# Minibinder design against the Nanchangia anserum arginine repressor

The target is the arginine repressor from Nanchangia anserum.

Target sequence: MRPEYTERDAVDTPNTKAARQALIVQVISQCKVRSQAHLLELLAEHGISVTQATISRDLYELHATKLRMANGVPYYAFPQMQSTDAQAIKNTAIGALATWSADLLVSSVAKDNFLVLRTPAGGAQLFASTIDNARLDEVLGCVAGDDTILVICASDEAAATLNTSLLRLAMGEIDAID

Starting binder: SEEAIVRELKRRVRELVREAEETGDEDLAMRLLEEADGVVDEYLMKYGSSEALRKRFSKVEAYIIVKRIQLFKKFDQ

A model of the two together, with the target as the first chain:
């Protein structure tokens, strides 16, 4: 075992996953991080050097999403960091839906103006929160249990359309991007 | 035309995603997906005044997100 040779101040910030992810949360909350390359630069300024793959996984695990200014310039945010820019809010919502549909959606069935979603145990509240934050015009609201979400839609047609969209997102069928 | 713009964006993104799916190097795959995100950013900055184009570009952005998650699962095996 080698003793640490770093300065006293440097020893206070261990190079662990927990410390790195805490720093990422802090940096993203305090400034507009425009890209993963920008995040790598900021982390390097704090003595943390990691690969692109590591950062990509960190952002996914932390549930970071992209917001965009009106001029299209992107920045990373967490779901609770809301922008007054309506376009930024919409872009964040579709990114979050894509992420959680791919990970959490077990099944999706439309019946009348209701959509019933299933998730793994414990996943329903997170996925339902994502749907609520998406502010979809056709969704009146949703109710989550432990592994089940009831989505209340404005019409039968809205429920059928949303059902198809969520299943396509979950299965990666966006290959036919129309 | 709007259709030509979207077709070119899809072409550029699909090529990068295909390369990301073919490599066995996770770091290269994630760099390629970040490059694909950059292409979408470029288009949103250039054509972002059109709401119709923004909506179509957002679908391409979602495609990249789904592919990234699929690749995370592939490399976890």
């Amino acid at each position: 075992m080698r003793p640490e040779y770093t300065e006293r101040d440097a020893v206070d910030t261990p190079n662990t996953k927990a410390a790195r992810q805490a720093l990422i949360v802090q940096v993203i909350s305090q400034c507009k991080v425009r890209s993963q390359a920008h995040l790598l630069e900021l982390l390097a300024e704090h003595g943390i050097s990691v690969t692109q793959a590591t950062i990509s996984r960190d952002l996914y695990e932390l549930h970071a999403t992209k917001l965009r200014m009106a001029n299209g310039v992107p920045y990373y945010a967490f779901p609770q960091m809301q922008s007054t820019d309506a376009q930024a809010i919409k872009n964040t919502a579709i990114g979050a839906l894509a992420t959680w549909s791919a990970d959490l959606l077990v099944s999706s069935v439309a019946k009348d103006n209701f959509l019933v979603l299933r998730t793994p145990a414990g996943g329903a509240q997170l996925f339902a929160s994502t749907i609520d934050n998406a502010r979809l015009d056709e969704v009146l609201g949703c109710v989550a249990g432990d592994d089940t979400i009831l989505v209340i839609c404005a019409s039968d047609e809205a429920a059928a359309t949303l059902n198809t969209s969520l299943l396509r997102l979950a299965m990666g069928e966006i290959d036919a991007i129309d | 035309s709007e259709e030509a713009i979207v077709r070119e964006l899809k072409r550029r993104v699909r090529e990068l995603v295909r390369e990301a799916e073919e490599t066995g190097d996770e770091d290269l795959a994630m760099r390629l997906l970040e490059e694909a995100d950059g292409v979408v950013d470029e288009y949103l900055m250039k054509y972002g005044s059109s709401e119709a184009l923004r909506k179509r570009f957002s679908k391409v952005e979602a495609y990249i997100i789904v592919k990234r998650i699929q690749l995370f699962k592939k490399f976890d095996q």

All structures and binding effects described here are computed predictions, not experimental measurements.

## 1. R54L/K67A

The starting design is the first reference for comparison. Its Arg54 rests against target Gln87, and its Lys67 forms a salt bridge with target Asp175. Swapping both is predicted to be tolerated, and the reference stays. Binder Leu54 only grazes target Asn91, while Ala67 has no lasting partner, which suggests that neither original contact is essential.

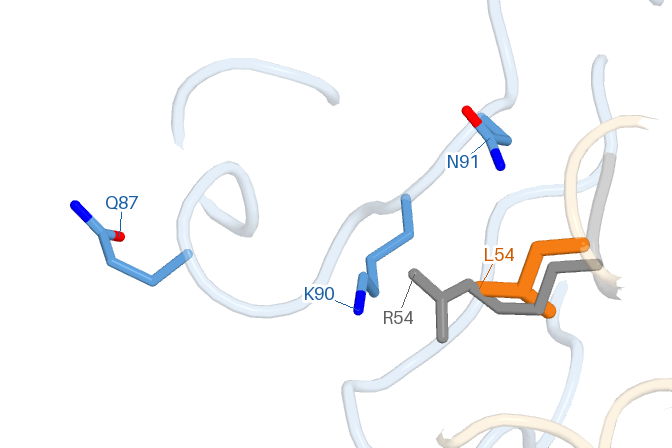
R54L near target Gln87, Lys90 and Asn91, with the old side chain gray, the new one orange and target residues blue. Here and below, any dashes link polar atoms that lie close in one sampled model; only those that persist from model to model count as bonds in the text.

## 2. M45K/K73N

Binder Met45 lies against target Gly72 and Val73. Binder Lys73 hydrogen-bonds to the backbone of target Ala102 and pairs with target Asp103. The variant scores below the reference. Neither new side chain engages the target consistently, so the cost could come from lost nonpolar packing, lost polar bonds, or both.

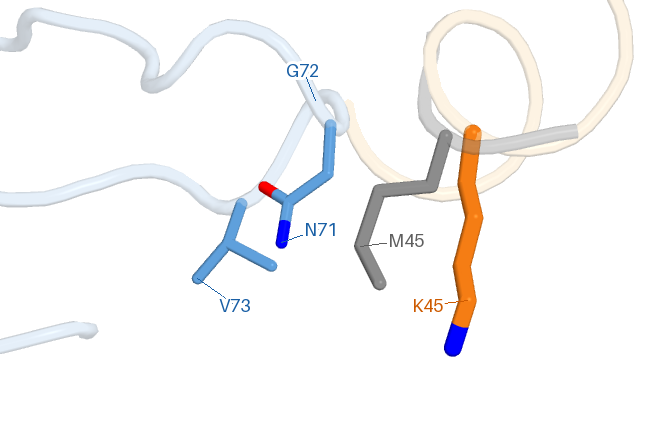
M45K beside target Asn71, Gly72 and Val73.

## 3. D27V/K73Y

Binder Asp27 hydrogen-bonds to the backbone of target Gln52 and Ala53, while binder Lys73 holds target Ala102 and Asp103. This step is predicted to be severely damaging. Val27 leans on target Thr51 instead, and Tyr73 just brushes target Tyr60. Valine's side chain cannot accept hydrogen bonds and tyrosine has no positive charge, so the binder probably loses polar anchors on both its second and third helices.

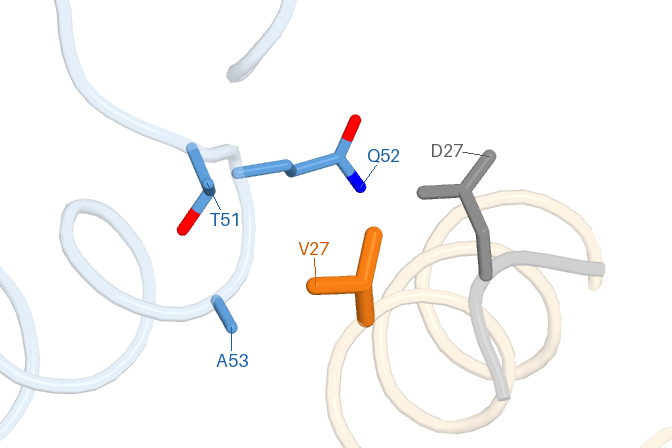
D27V with target Thr51, Gln52 and Ala53.

## 4. E34N/F72S

Binder Glu34 sits against target Gln36 and hydrogen-bonds to its backbone. Binder Phe72 nestles among target Ser56, Arg57 and Tyr60, with its own backbone bonded to that arginine. The result falls far below the reference. The binder can no longer be placed reliably, so its new contacts are unknown. Replacing a well-packed aromatic ring with a small polar serine is a plausible cause, though E34N may contribute.

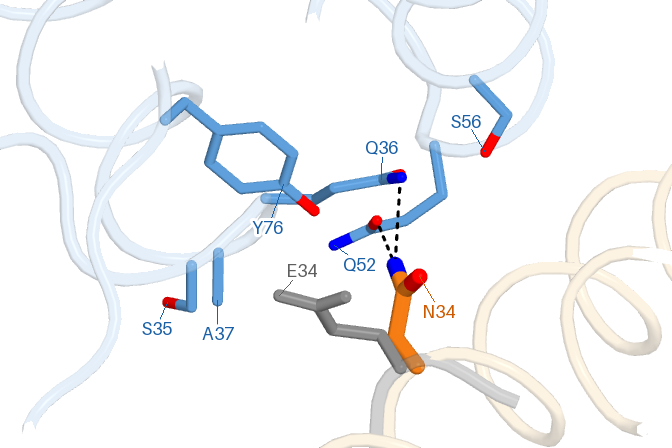
E34N with target Ser35, Gln36, Ala37, Gln52, Ser56 and Tyr76.

## 5. R14Q/R56D

Arg14, on the binder's first helix, skims target Ile174 and Ile177, and Arg56, on its third, has no regular target partner. The variant scores level with the reference and is not kept. Gln14 settles against target Ile174, while Asp56 stays unengaged. In this background, both positions seem to have little to lose.

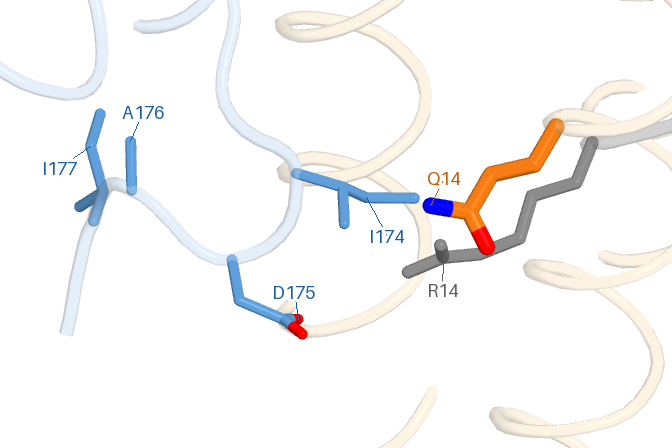
R14Q alongside target Ile174, Asp175, Ala176 and Ile177.

## 6. F75L/D76N

Near the binder's C terminus, Phe75 lightly contacts target Arg57, and Asp76 forms a salt bridge with it. These swaps are predicted to be damaging. Leu75 loses touch with the target, Asn76 only grazes the arginine, and the backbone bond from binder Phe72 disappears. Removing the negative charge beside target Arg57 is the likely problem, and new salt bridges from binder Lys10 and Arg14 do not make up the loss.

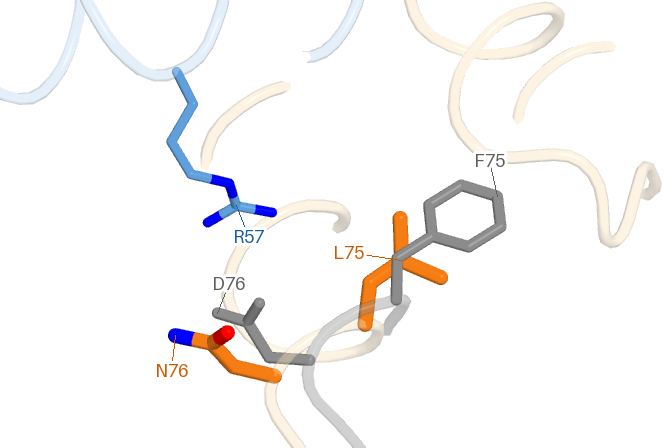
F75L and D76N next to target Arg57.

## 7. D27S/L44W

Binder Asp27 bonds to the target backbone at Gln52 and Ala53, and binder Leu44 lies against target Arg68. The pair is predicted to be tolerated, leaving the reference unchanged. Ser27 keeps only a faint contact with target Ala53, while Trp44 covers target Arg68 and reaches Asn91. A small polar serine may be an acceptable substitute for aspartate, or the larger tryptophan surface may offset its cost.

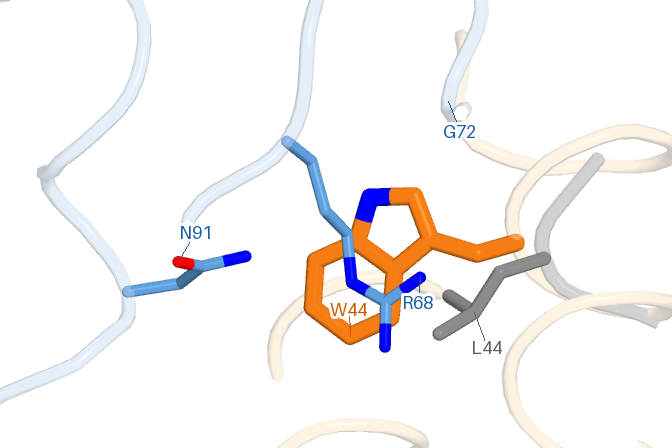
L44W with target Arg68, Gly72 and Asn91.

## 8. R14A/D27Y

This step replaces binder Arg14, loosely associated with target Ile174 and Ile177, and binder Asp27, bonded to target Gln52 and Ala53. It scores below the reference. Ala14 scarcely reaches target Ile174. Tyr27 rests on target Thr51 without the old hydrogen bonds, and binder Met30 and Arg31 lose their packing against target Ser56 and Gln52, respectively. Since Arg14 was replaceable in step 5, the bulky tyrosine is the likelier cause.

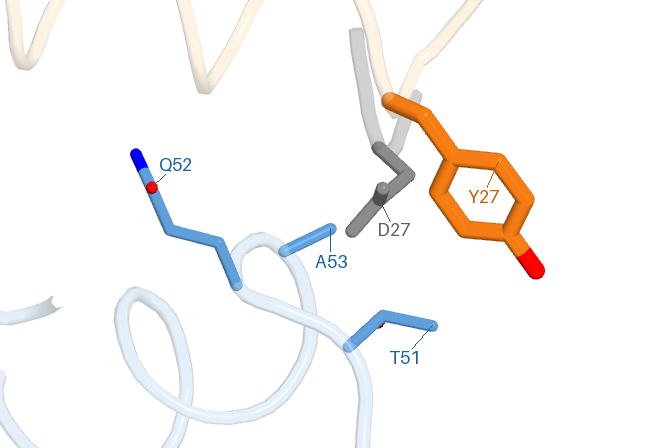
D27Y beside target Thr51, Gln52 and Ala53.

## 9. D27T/R54K

In the reference, binder Asp27 bonds to target Gln52 and Ala53, and binder Arg54 meets target Gln87. Changing the two is predicted to be damaging. Thr27 makes only glancing contact with target Thr51 and Ala53, and Lys54 finds no stable partner. Step 1 gave up Arg54 without evident cost, which points toward threonine being a poor replacement for the carboxylate.

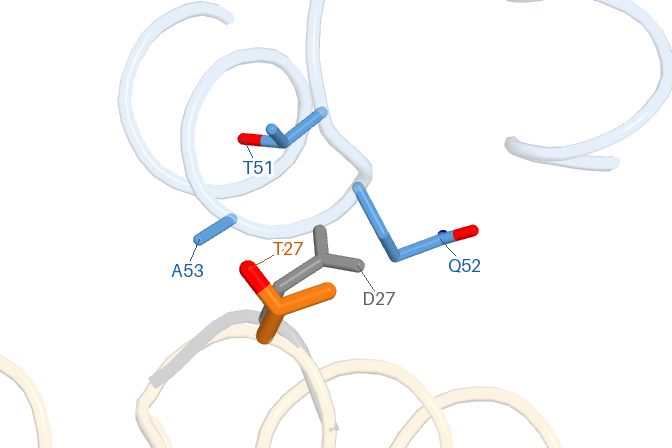
D27T near target Thr51, Gln52 and Ala53.

## 10. D27H/F72D

Binder Asp27, the partner of target Gln52 and Ala53, changes along with binder Phe72, which fits against target Ser56, Arg57 and Tyr60. The variant scores far below the reference. No dependable arrangement of the complex emerges. Although an aspartate might seem suited to target Arg57, it cannot supply the ring's broad packing surface, and losing Asp27 probably adds to the damage.

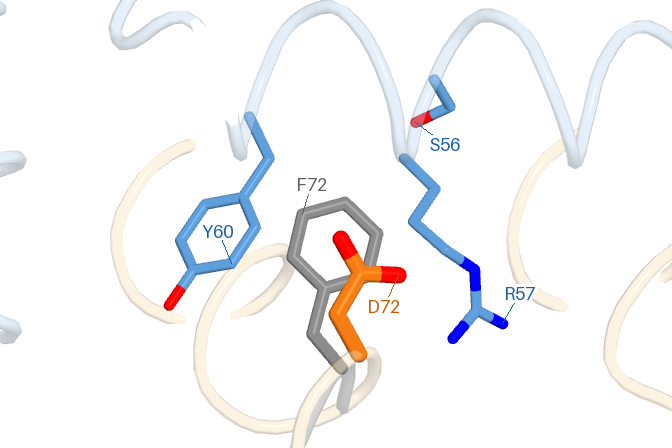
F72D with target Ser56, Arg57 and Tyr60.

## 11. D27Y/K73G

Both old binder residues bond to the target backbone, Asp27 at Gln52 and Ala53 and Lys73 at Ala102. The lysine also pairs with target Asp103. The swaps are predicted to be highly damaging, and the binder's position becomes too uncertain to assign contacts. As in step 3, removing both anchors is a likely reason. Glycine may also loosen the binder's third helix.

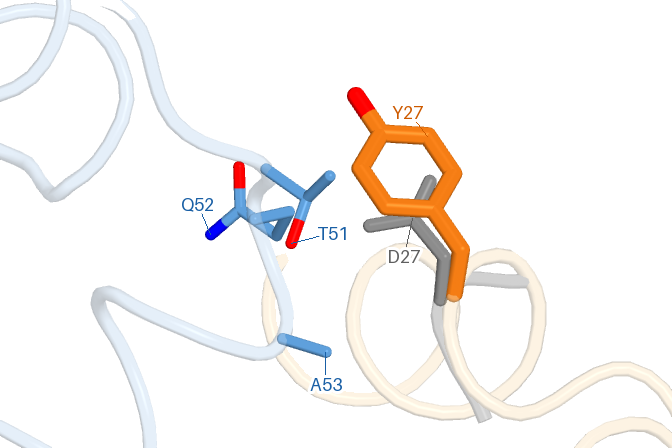
D27Y, with the variant laid onto the earlier design's pose, near target Thr51, Gln52 and Ala53.

## 12. E34I/I69F

Binder Glu34 bonds to the backbone of target Gln36, and binder Ile69 fits among target Tyr60, Thr99 and Ala102. This combination lands far below the reference. Ile34 touches target Gln36 and Gln52 but makes no hydrogen bond. Phe69 meets target Tyr60, Ala102 and Asp103, while binder Lys73 loses its bond to that alanine. The ring may be too large for this site, although its effect cannot be separated from the loss of Glu34.

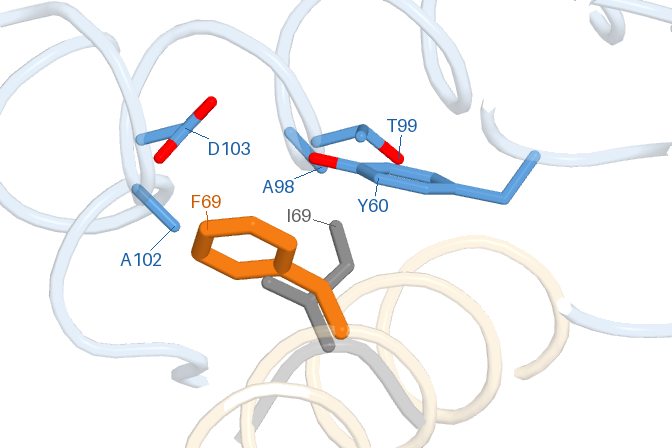
I69F among target Tyr60, Ala98, Thr99, Ala102 and Asp103.

## 13. L44W/Q70H

Binder Leu44 rests on target Arg68, and binder Gln70 only skims target Met171 and Gly172. The step is predicted to be advantageous, and the variant becomes the reference. Trp44 remains against target Arg68. His70 hydrogen-bonds to the backbone of target Ala170 and lies against Met171, and binder Tyr63 gains contact with target Glu173. The rigid, polar histidine ring plausibly firms up a loose contact, but neither swap is tested alone and the tryptophan may share the credit.

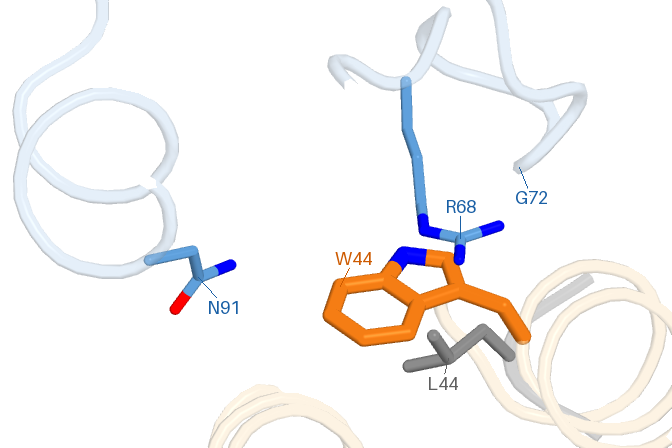
L44W beside target Arg68, Gly72 and Asn91.

## 14. S58H/K59Y

In the new reference, binder Ser58 hydrogen-bonds to target Asn91, and binder Lys59 lies along target Ile177. The variant scores above the reference and replaces it, retaining L44W/Q70H. His58 both bonds to and presses against target Asn91, while Tyr59 spans target Ile177 and Asp178. Binder Arg56 also gains a salt bridge with that aspartate. The rings appear to add contact surface while preserving the existing partners.

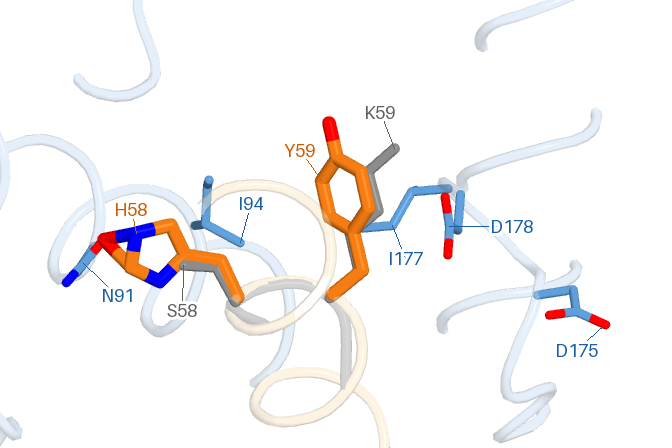
S58H and K59Y with target Asn91, Ile94, Asp175, Ile177 and Asp178.

## 15. H58A/Y59K

Binder His58 engages target Asn91, and binder Tyr59 covers target Ile177 and Asp178. Replacing them is predicted to be damaging. Ala58 hardly reaches target Ile94. Lys59 is well connected, touching target Ile94, bonding to the backbone of Ile177 and pairing with Asp178. Those contacts apparently do not compensate for the lost rings and for a broken salt bridge between binder Lys73 and target Asp103.

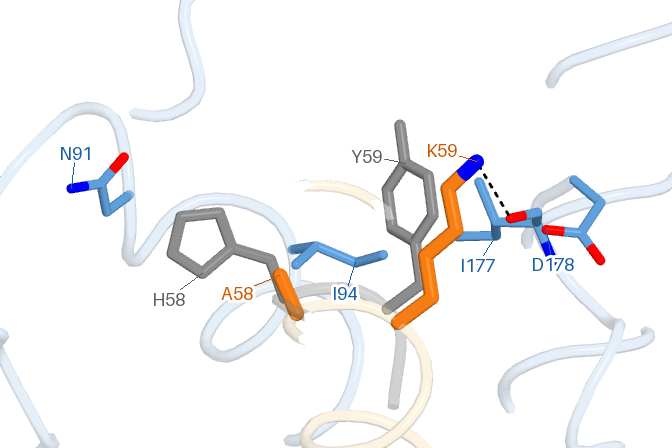
H58A and Y59K near target Asn91, Ile94, Ile177 and Asp178.

## 16. E34D/R56E

Binder Glu34 bonds to the backbone of target Gln36, and binder Arg56 now pairs with target Asp178. The design scores below the reference. Asp34 bonds to the backbone of both target Gln36 and Ala37, but Glu56 is unengaged, and binder Lys10 and Tyr59 also lose contacts with target Asp178. Charge repulsion near that aspartate is a reasonable explanation. An acid at binder position 56 was tolerated in step 5, perhaps because the arginine had no salt bridge to lose then.

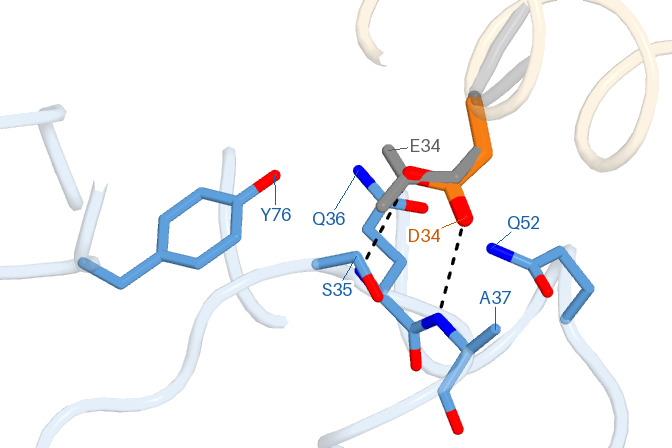
E34D, with the old binder laid onto the new pose, near target Ser35, Gln36, Ala37, Gln52 and Tyr76.

## 17. M45I/H58A

Binder Met45 contacts target Gly72 and Val73, while binder His58 holds target Asn91. These swaps are predicted to be damaging. Ile45 keeps the methionine's partners, whereas Ala58 loses the hydrogen bond and only brushes the asparagine. Removing the histidine therefore looks like the larger cost.

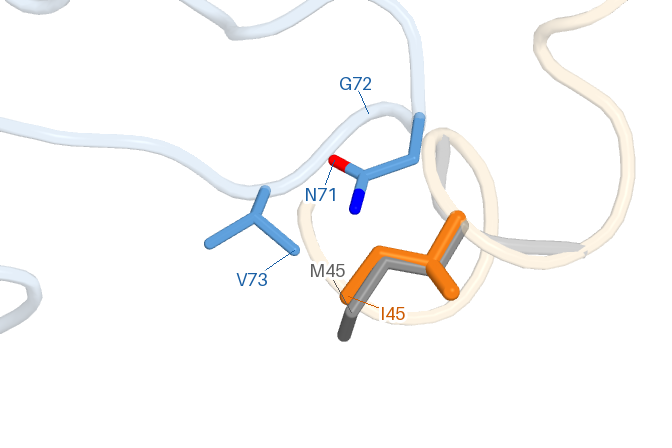
M45I beside target Asn71, Gly72 and Val73.

## 18. H58S/Y59R

The swaps remove binder His58 from target Asn91 and binder Tyr59 from target Ile177 and Asp178. The result scores below the reference. Ser58 makes only marginal contact with target Asn91 and Ile94, and Arg59 lies against target Ile177. Binder Lys10 and Arg56 both lose their salt bridges to target Asp178, suggesting that the rings help organize the neighboring charge pairs.

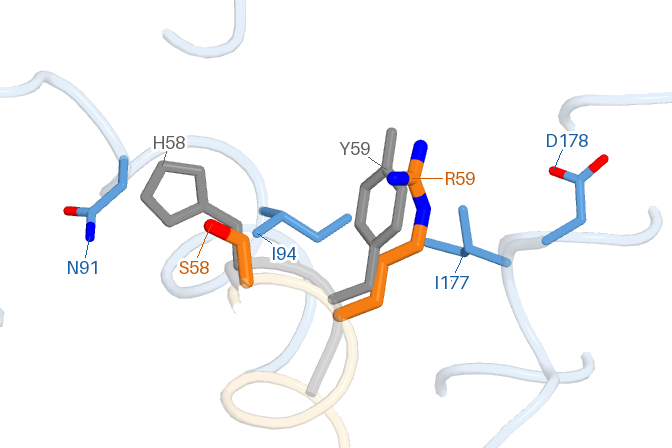
H58S and Y59R with target Asn91, Ile94, Ile177 and Asp178.

## Final design

The best design comes from step 14 and carries L44W/S58H/K59Y/Q70H. It scores far above the starting design, and its interface is modelled with confidence.

Final binder: SEEAIVRELKRRVRELVREAEETGDEDLAMRLLEEADGVVDEYWMKYGSSEALRKRFHYVEAYIIVKRIHLFKKFDQ

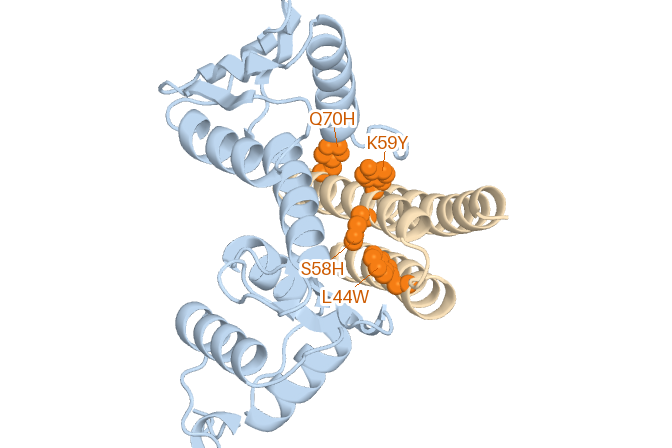
The whole final complex, with the target pale blue, the binder pale orange and side chains that differ from the start shown as orange spheres.

## What this target wants from a binder

The predictions favor a nonpolar center on the binder's third helix, with an aromatic Phe72 against target Ser56, Arg57 and Tyr60, and a compact Ile69 among target Tyr60, Thr99 and Ala102. Around it, they favor hydrogen-bond acceptors on the binder that meet the target backbone: Asp27 at target Gln52 and Ala53, and Glu34 at target Gln36. Complementary charges join binder Lys73 to target Asp103, and binder Asp76 to target Arg57. Binder Glu26, Asp41 and Glu61 also pair with basic target residues, though no step tests them.

The predicted gains come from adding rings in pairs. Binder Trp44 and His70 meet target Arg68 and the Ala170–Met171 segment, respectively. Binder His58 engages target Asn91, alongside binder Tyr59 on target Ile177 and Asp178. With these in place, a positive residue at binder position 56 appears useful, and every variant that removes His58 scores lower. Binder positions 14, 54 and 67 look more permissive, at least in the starting background.

Because all swaps come in pairs, advice on single positions is an inference. Within that limit, the predictions favor binders that avoid bulky or branched residues at 27, small polar ones at 72, a larger ring at 69, and loss of charge at 73 or 76. Above all, they favor keeping the anchors on the second and third helices, since each of the largest predicted losses changes binder position 27 or 34 together with 69, 72 or 73.